Interviewer: The Halobacterial output domain-containing protein from Natrarchaeobaculum sulfurireducens offers an awkward site: a strand edge with greasy side chains, a helix beside it, and a loop rich in polar and charged groups. How can one nanobody suit all three? These are the sequences.
Target: MVRTDHCCPPENTQVEFQTERKRSESMVQAIVRALSTTKGVPVTELDSLYESINTEAVNSLFGHAETRHTAICLEFTHQDHTVTVTQSGAIYVRSSDDEYG
Starting nanobody: QVQLVESGGGLVQAGGSLRLSCAASGFTYRPIQERWYRQAPGKEREWVAAIDIDTGSTYYADSVKGRFTISRDNAKNTVYLQMNSLKPEDTAVYYCNVATKMSKHVRLDYWGQGTQVTVSA

Folding the sequences together gives this model.
Amino acid sequence: MVRTDHCCPPENTQVEFQTERKRSESMVQAIVRALSTTKGVPVTELDSLYESINTEAVNSLFGHAETRHTAICLEFTHQDHTVTVTQSGAIYVRSSDDEYG
Amino acid sequence: QVQLVESGGGLVQAGGSLRLSCAASGFTYRPIQERWYRQAPGKEREWVAAIDIDTGSTYYADSVKGRFTISRDNAKNTVYLQMNSLKPEDTAVYYCNVATKMSKHVRLDYWGQGTQVTVSA
């Protein structure tokens, strides 16, 4: 597909859950909380996430508010949900489910 | 630290041409595709063009095919958007976007701050 996925905040009815990273959380902690809430499971059932993402790299990427001229956006799919994380610390979770694809 | 520096925007009359540049540096993760997007006031950001870094393959939105050309200078790590036959409908902020893979299943995109293109009737 020539038009590729791009990391932008989902803007509409696709978002199942939206939150922001709390000051007391690392970015990975915030992501886990968002997925736990969206999926209705305890955080302990999200262990496979830690195998699919590099927690130190993600935390370091968002722990440094230094990128003045370049905004970053992280996006990944875990099971049937897609997570988008923006420079501001906003976290969006939506279904990855393409029923026909 | 990653930097994307857009330039080349401005005011031009309909039928005119502009060339946008996006100079990129400082990547930790290998870029896989470079793209241009645009956003007109009150509208959603829309994709315009893309170039695959490994193959050089190019792709365009239907609204710009035949008028816009994306290209890349590998030695300078700079991507260009040549915009010909400009129309007032092309008026927008144009954003450079670089897609990288942080890992097999994790995508990390970088966005420039944008450059304004205004096409007067």

Designer: Mostly with CDR3, as modelled. Its backbone pairs with the target strand at Glu75, Cys73 and Ala71, while binder residues Val106, Leu108 and Tyr110 face greasy target side chains. Framework and CDR1 residues meet the target's N-terminal loop. Numbering is sequential along each chain. Both the structures and the binding outcomes, which rest on scoring predicted interfaces, are computed, not measured. I call the running best "the template"; for now it is the starting design.

Interviewer: I'd like to know whether Y29I/V106D improves the nanobody's affinity. One edit is in CDR1, the other in CDR3.

Designer: No, predicted affinity drops, and by a lot. Val106 nestles against target Ile53, Leu74 and Phe76, while Tyr29 only grazes Ala57. With both edits, the model finds no placement it trusts. The likely reason is Asp106, which would put a negative charge among greasy side chains, though the pair was not separated. The template stays.

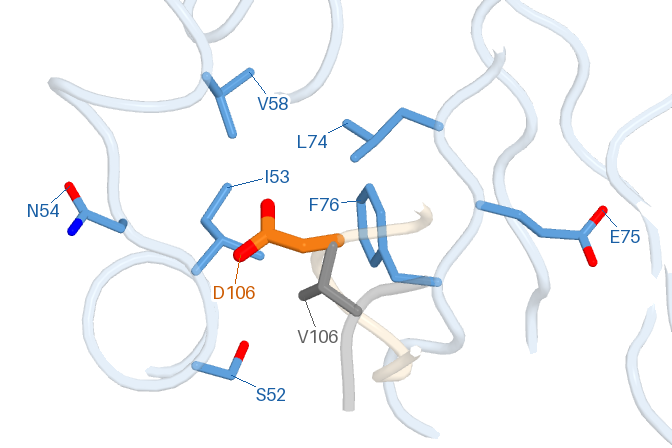
V106D laid onto the template's pose, with the old side chain gray, the new one orange and target residues blue, among them Ile53, Leu74 and Phe76. In every panel, a dashed line is a polar contact in that particular model; the description keeps to bonds found in a majority of the models.

Interviewer: I'm curious whether Y29R/Y59I, in CDR1 and CDR2, leaves the target bound more firmly than the template does.

Designer: No, about as firmly, by prediction. Tyr59 rests against target Val2, and Ile59 does too, probably because it is also hydrophobic. Arg29 finds no lasting partner on the target, but Tyr29 had little to lose. Binder Arg107 also gains contact with Glu75. The template is unchanged.

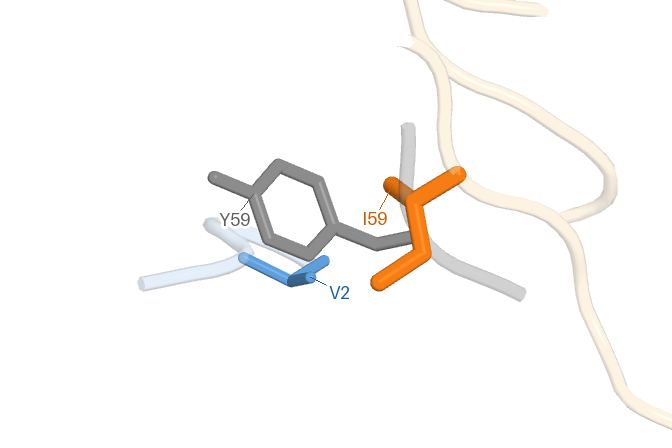
Y59I beside target residue Val2.

Interviewer: What does L108F/Y110V do to the strength of the complex? Both edits are in CDR3.

Designer: Nothing notable is predicted. Leu108 sits against target Leu61 and Leu74; Phe108 keeps both and adds Ile72. Tyr110 covers Thr70 and Ile72, and Val110 keeps only Ile72. Elsewhere, the binder's Val2 loses a backbone hydrogen bond to Thr70, and Trp111 loses its side-chain bond to the backbone of Cys7. Gains and losses may roughly cancel. Neither edit is kept.

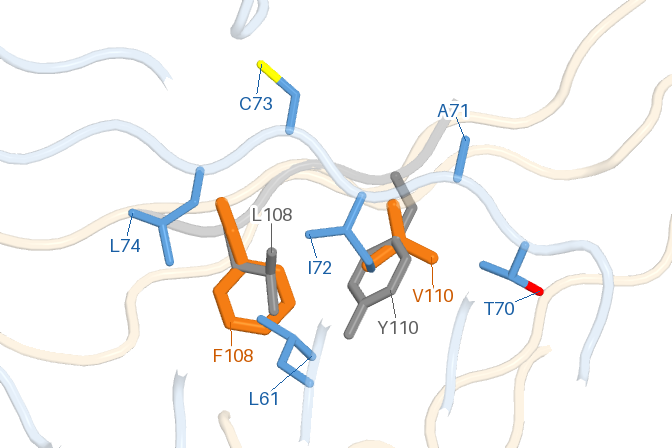
L108F and Y110V near target residues Leu61, Thr70, Ile72 and Leu74.

Interviewer: If Q33N/V106A were made, would you call the result a stronger or weaker binder?

Designer: Stronger, by prediction, so both edits join the template. Ala106 still touches Ile53 and Phe76 but gives up Leu74. Nearby, the backbone of His105 now bonds to that of Thr77, Met102 reaches Ile53, and the Gln113 side chain bonds to the backbone of His69. The smaller Ala106 may let CDR3 settle closer to the strand. In CDR1, Gln33 had only slight contact with target Val2 and Thr4, and Asn33 has none that lasts. The pair shares the credit.

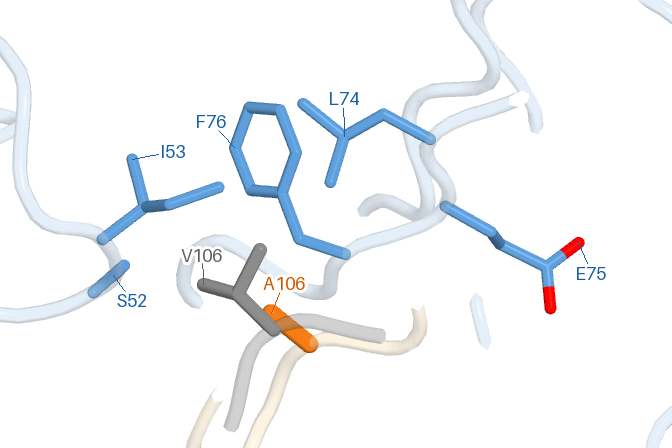
V106A near target residues Ile53, Leu74 and Phe76.

Interviewer: Does D109L/Y110L, again in CDR3, improve affinity for the target?

Designer: No, predicted affinity drops. Yet much survives: residue 109 keeps its backbone pairing with Cys73 and Leu109 adds side-chain contact there, while Leu110 still covers Thr70 and Ile72. Met102 and Ala106 both lose Ile53, but Ser103 gains a side-chain bond to the backbone of Ser52, and Arg107 a salt bridge with Glu75. The contacts give no clean explanation. The template stays.

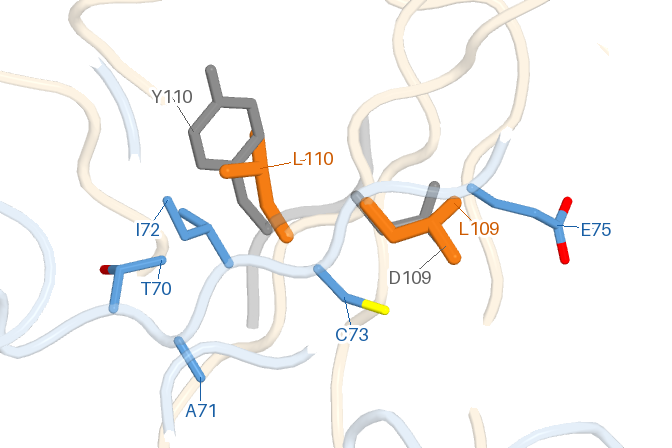
D109L and Y110L near target residues Thr70, Ile72 and Cys73.

Interviewer: And A106Q/L108F: is the target held more firmly than by the template?

Designer: No, far less firmly, by prediction; no trustworthy placement emerges. Ala106 had been against Ile53 and Phe76, and Leu108 against Leu61 and Leu74. L108F made little difference when paired with Y110V, so suspicion falls on Gln106, whose polar group suits a greasy pocket poorly. That remains an inference, and the template is unchanged.

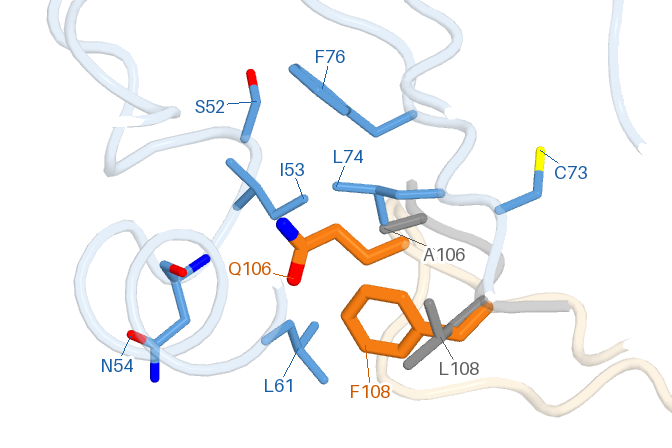
A106Q and L108F laid onto the template's pose, near target residues Ile53, Leu61, Leu74 and Phe76.

Interviewer: What does R107Y/D109Y do to the strength of the complex?

Designer: It strengthens it, by prediction, and both edits are carried forward. The two positions keep their backbone pairing with Glu75 and Cys73. What changes is the side chains: Tyr107 now meets target Val2, and Tyr109 spreads over Val2, His6, Cys8 and Cys73. Binder Arg35 also gains a side-chain bond to the backbone of Arg3, while Ala106 loses Ile53. The broad aromatic rings probably cover surface that Arg107 and Asp109 left open, though the variant doesn't divide the credit.

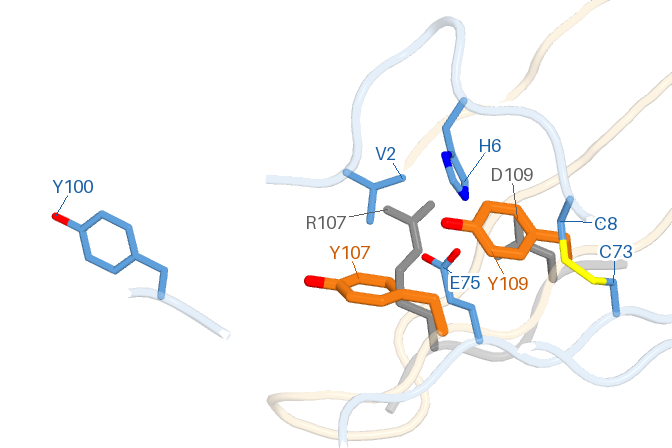
R107Y and D109Y near target residues Val2, His6, Cys8 and Cys73.

Interviewer: Now H105R/Y107R. Stronger or weaker than the template?

Designer: Neither; the prediction is comparable to before. Both backbone pairings hold, with Thr77 and Glu75. Arg105 adds contact with Thr77, while Arg107 leaves target Val2 and lies against target Tyr100 instead. Gln113 loses His69. The new contacts may offset the lost ones. The template keeps His105 and Tyr107.

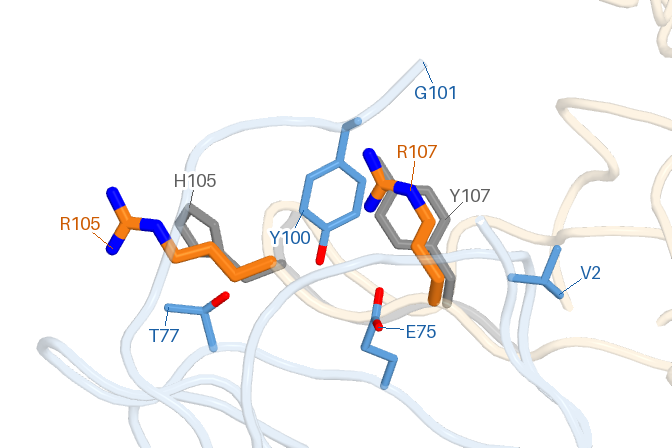
H105R and Y107R near target residues Val2, Glu75, Thr77 and Tyr100.

Interviewer: Would Y107D/L108R improve affinity?

Designer: No, predicted affinity drops sharply, and the model loses any confident placement. Tyr107 had been touching Val2, and Leu108 had been tucked against Leu61 and Leu74. Arg108 would bring a positive charge to that greasy spot, which is a plausible cause, but Asp107 came with it and can't be cleared. Neither edit is kept.

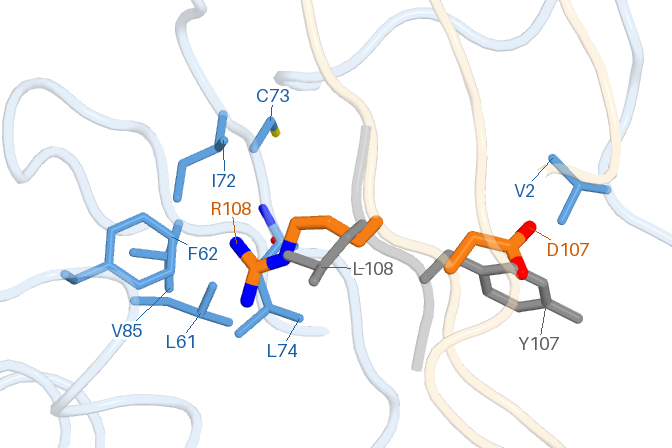
Y107D and L108R laid onto the template's pose, near target residues Val2, Leu61 and Leu74.

Interviewer: Does Y109R/Y110F leave the target bound more firmly?

Designer: No, far less firmly, by prediction. Arg109 keeps the backbone pairing with Cys73 but loses all of Tyr109's side-chain contact with Val2, His6, Cys8 and Cys73. Phe110 still covers Thr70 and Ile72, so the loss at 109 is the likelier culprit. Arg35 also drops its bond to Arg3. New contacts from Tyr29 to Asn54, and from Met102 to Asn54 and Val58, don't appear to compensate. The template stands.

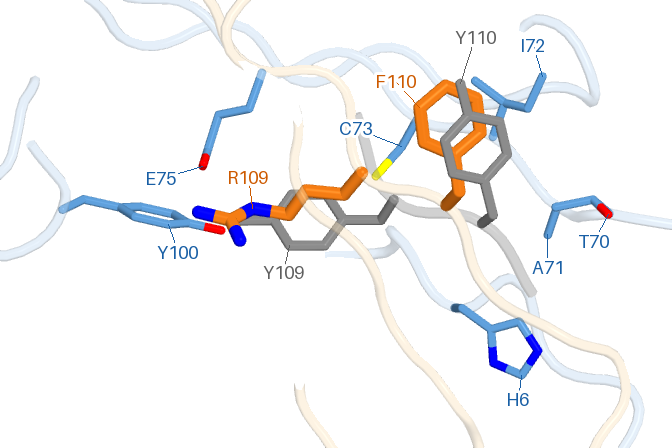
Y109R and Y110F near target residues His6, Thr70, Ile72 and Cys73.

Interviewer: What does S103F/Y109W do to the complex? That keeps an aromatic ring at 109.

Designer: It weakens it greatly, by prediction. Trp109 still meets Cys8 and Cys73 and keeps the backbone pairing, but loses Val2 and His6. Phe103 gains contact with Glu51 and Ser52, where Ser103 had almost none. Perhaps the larger Trp ring fits this spot less well than Tyr, though Phe103 could share the blame. The template is unchanged.

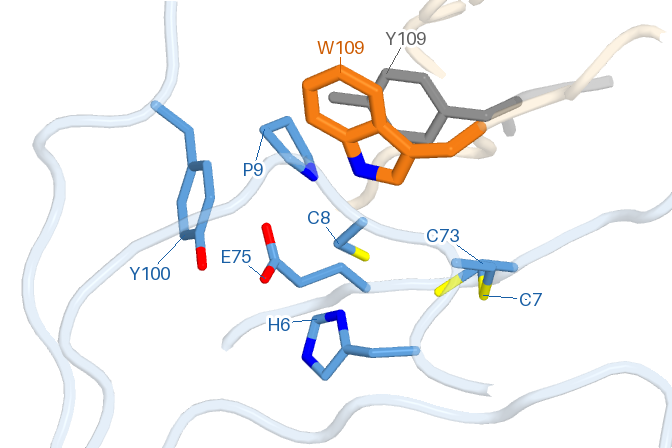
Y109W near target residues His6, Cys8 and Cys73.

Interviewer: If T55G/H105G were made, in CDR2 and CDR3, would the binder be stronger or weaker?

Designer: Stronger, by prediction, and both edits enter the template. The contacts hardly say why. Residue 55 has no lasting target contact before or after, and Gly105 keeps the backbone pairing with Thr77. Ala106 merely trades Phe76 for Ile53. At least the His105 side chain seems dispensable.

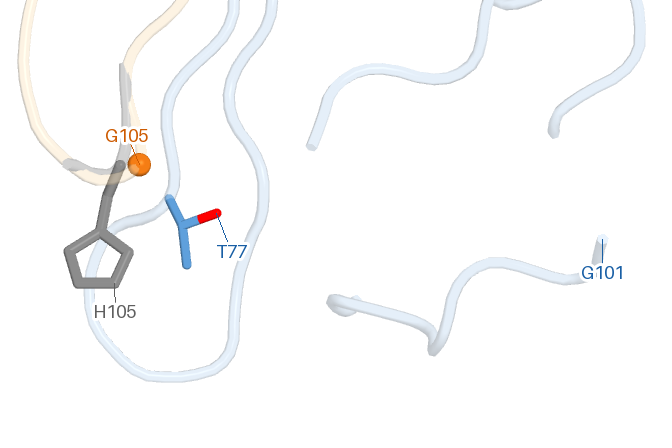
H105G near target residues Thr77 and Gly101.

Interviewer: Could R35Y/Y59K, in CDR1 and CDR2, improve affinity?

Designer: No, predicted affinity drops. The Arg35 side chain had been bonding to the backbone of Arg3 and His6; Tyr35 makes only faint contact with Arg3. Lys59 swaps Thr4 for Val2. Trp47 also loses its bond to the backbone of Thr4 and its contact with Asp5, and Tyr37 loses Cys7. The lost hydrogen bonds are a likely reason. The template keeps Arg35 and Tyr59.

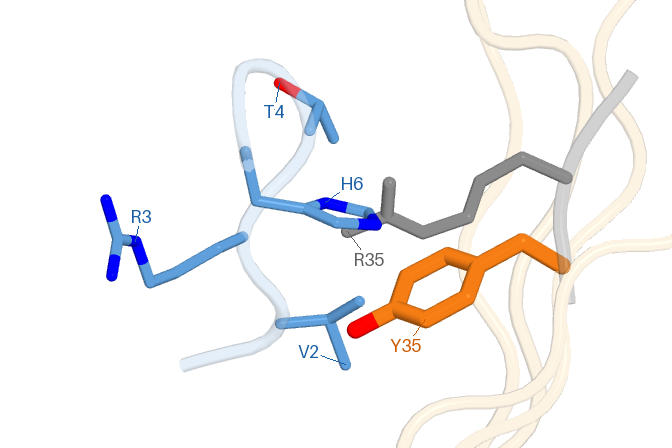
R35Y near target residues Val2, Arg3, Thr4 and His6.

Interviewer: And M102Q/Y107F: bound more firmly than the template?

Designer: No, far less firmly, by prediction. Met102 had been lying against Ile53 and Leu61, whereas Gln102 only brushes Ala57. Phe107 keeps both Val2 and the backbone pairing with Glu75. That points towards Gln102, a polar side chain in a greasy place, without proving it. Neither edit is kept.

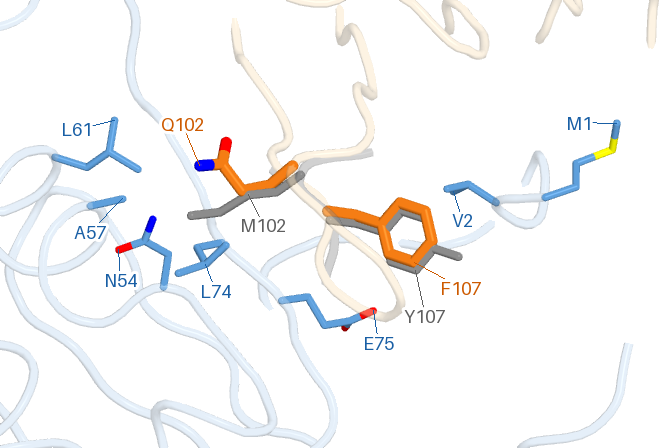
M102Q and Y107F near target residues Val2, Ala57, Leu61 and Glu75.

Interviewer: What does Y29V/Y107R do to the strength of the complex?

Designer: It weakens it greatly, by prediction. Arg107 keeps its backbone pairing but loses Val2. Arg35 loses its bonds to Arg3 and His6, and Tyr37 its bond to the His6 backbone, so the hold on the N-terminal loop loosens. Why is less clear: Y107R was neutral beside H105R on an earlier template, and Tyr29 barely met the target. The template stays.

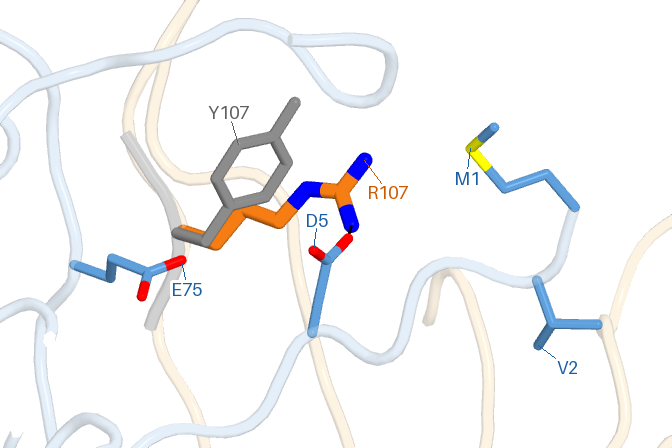
Y107R near target residues Val2, Asp5 and Glu75.

Interviewer: Take A50I/Y109K, then. Stronger or weaker?

Designer: Much weaker, by prediction. Lys109 gains a salt bridge with Glu75 and still touches Cys73, but loses Val2, His6 and Cys8. Ile50 loses Ala50's contact with Thr4, and Arg35 again loses both bonds. The new salt bridge probably can't replace the aromatic cover, though Ile50 may contribute. Neither edit is kept.

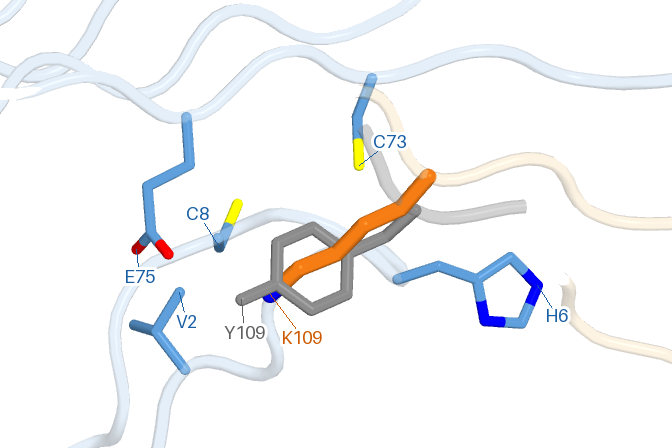
Y109K near target residues Val2, His6, Cys8, Cys73 and Glu75.

Interviewer: So which design ends up best?

Designer: The template that T55G/H105G produced. It also carries Q33N, V106A, R107Y and D109Y, and is predicted to bind far more strongly than the starting design.
Best design: QVQLVESGGGLVQAGGSLRLSCAASGFTYRPINERWYRQAPGKEREWVAAIDIDGGSTYYADSVKGRFTISRDNAKNTVYLQMNSLKPEDTAVYYCNVATKMSKGAYLYYWGQGTQVTVSA

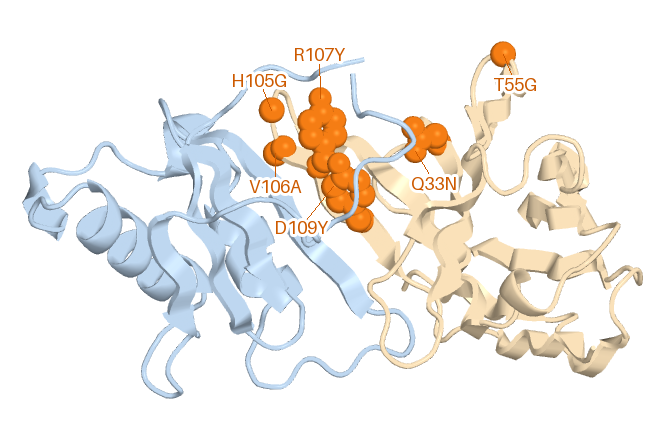
The whole final complex, target pale blue and binder pale orange, with side chains that differ from the start as orange spheres.

Interviewer: What, then, does this target want from a binder?

Designer: The predictions favor a CDR3 that pairs its backbone with the strand from Ala71 to Thr77 and matches each side chain to what it faces. At 109, keep Tyr over Val2, His6, Cys8 and Cys73; Leu, Arg, Trp and Lys all came in weaker pairs. At 106, favor something small and hydrophobic, and avoid Asp and probably Gln. At 108, Leu suits Leu61 and Leu74, Phe may pass, and Arg is a risk. At 102, Met looks better than Gln.

Position 107 is less settled: Tyr serves well, while Arg was neutral in one pair and poor in another. Position 110 tolerates some change, provided Ile72 stays covered. Off CDR3, keep Arg35, whose side chain holds the backbone of the N-terminal loop, and be wary of enlarging Ala50. Most of these edits came in pairs, so treat each lesson as a lead to test singly.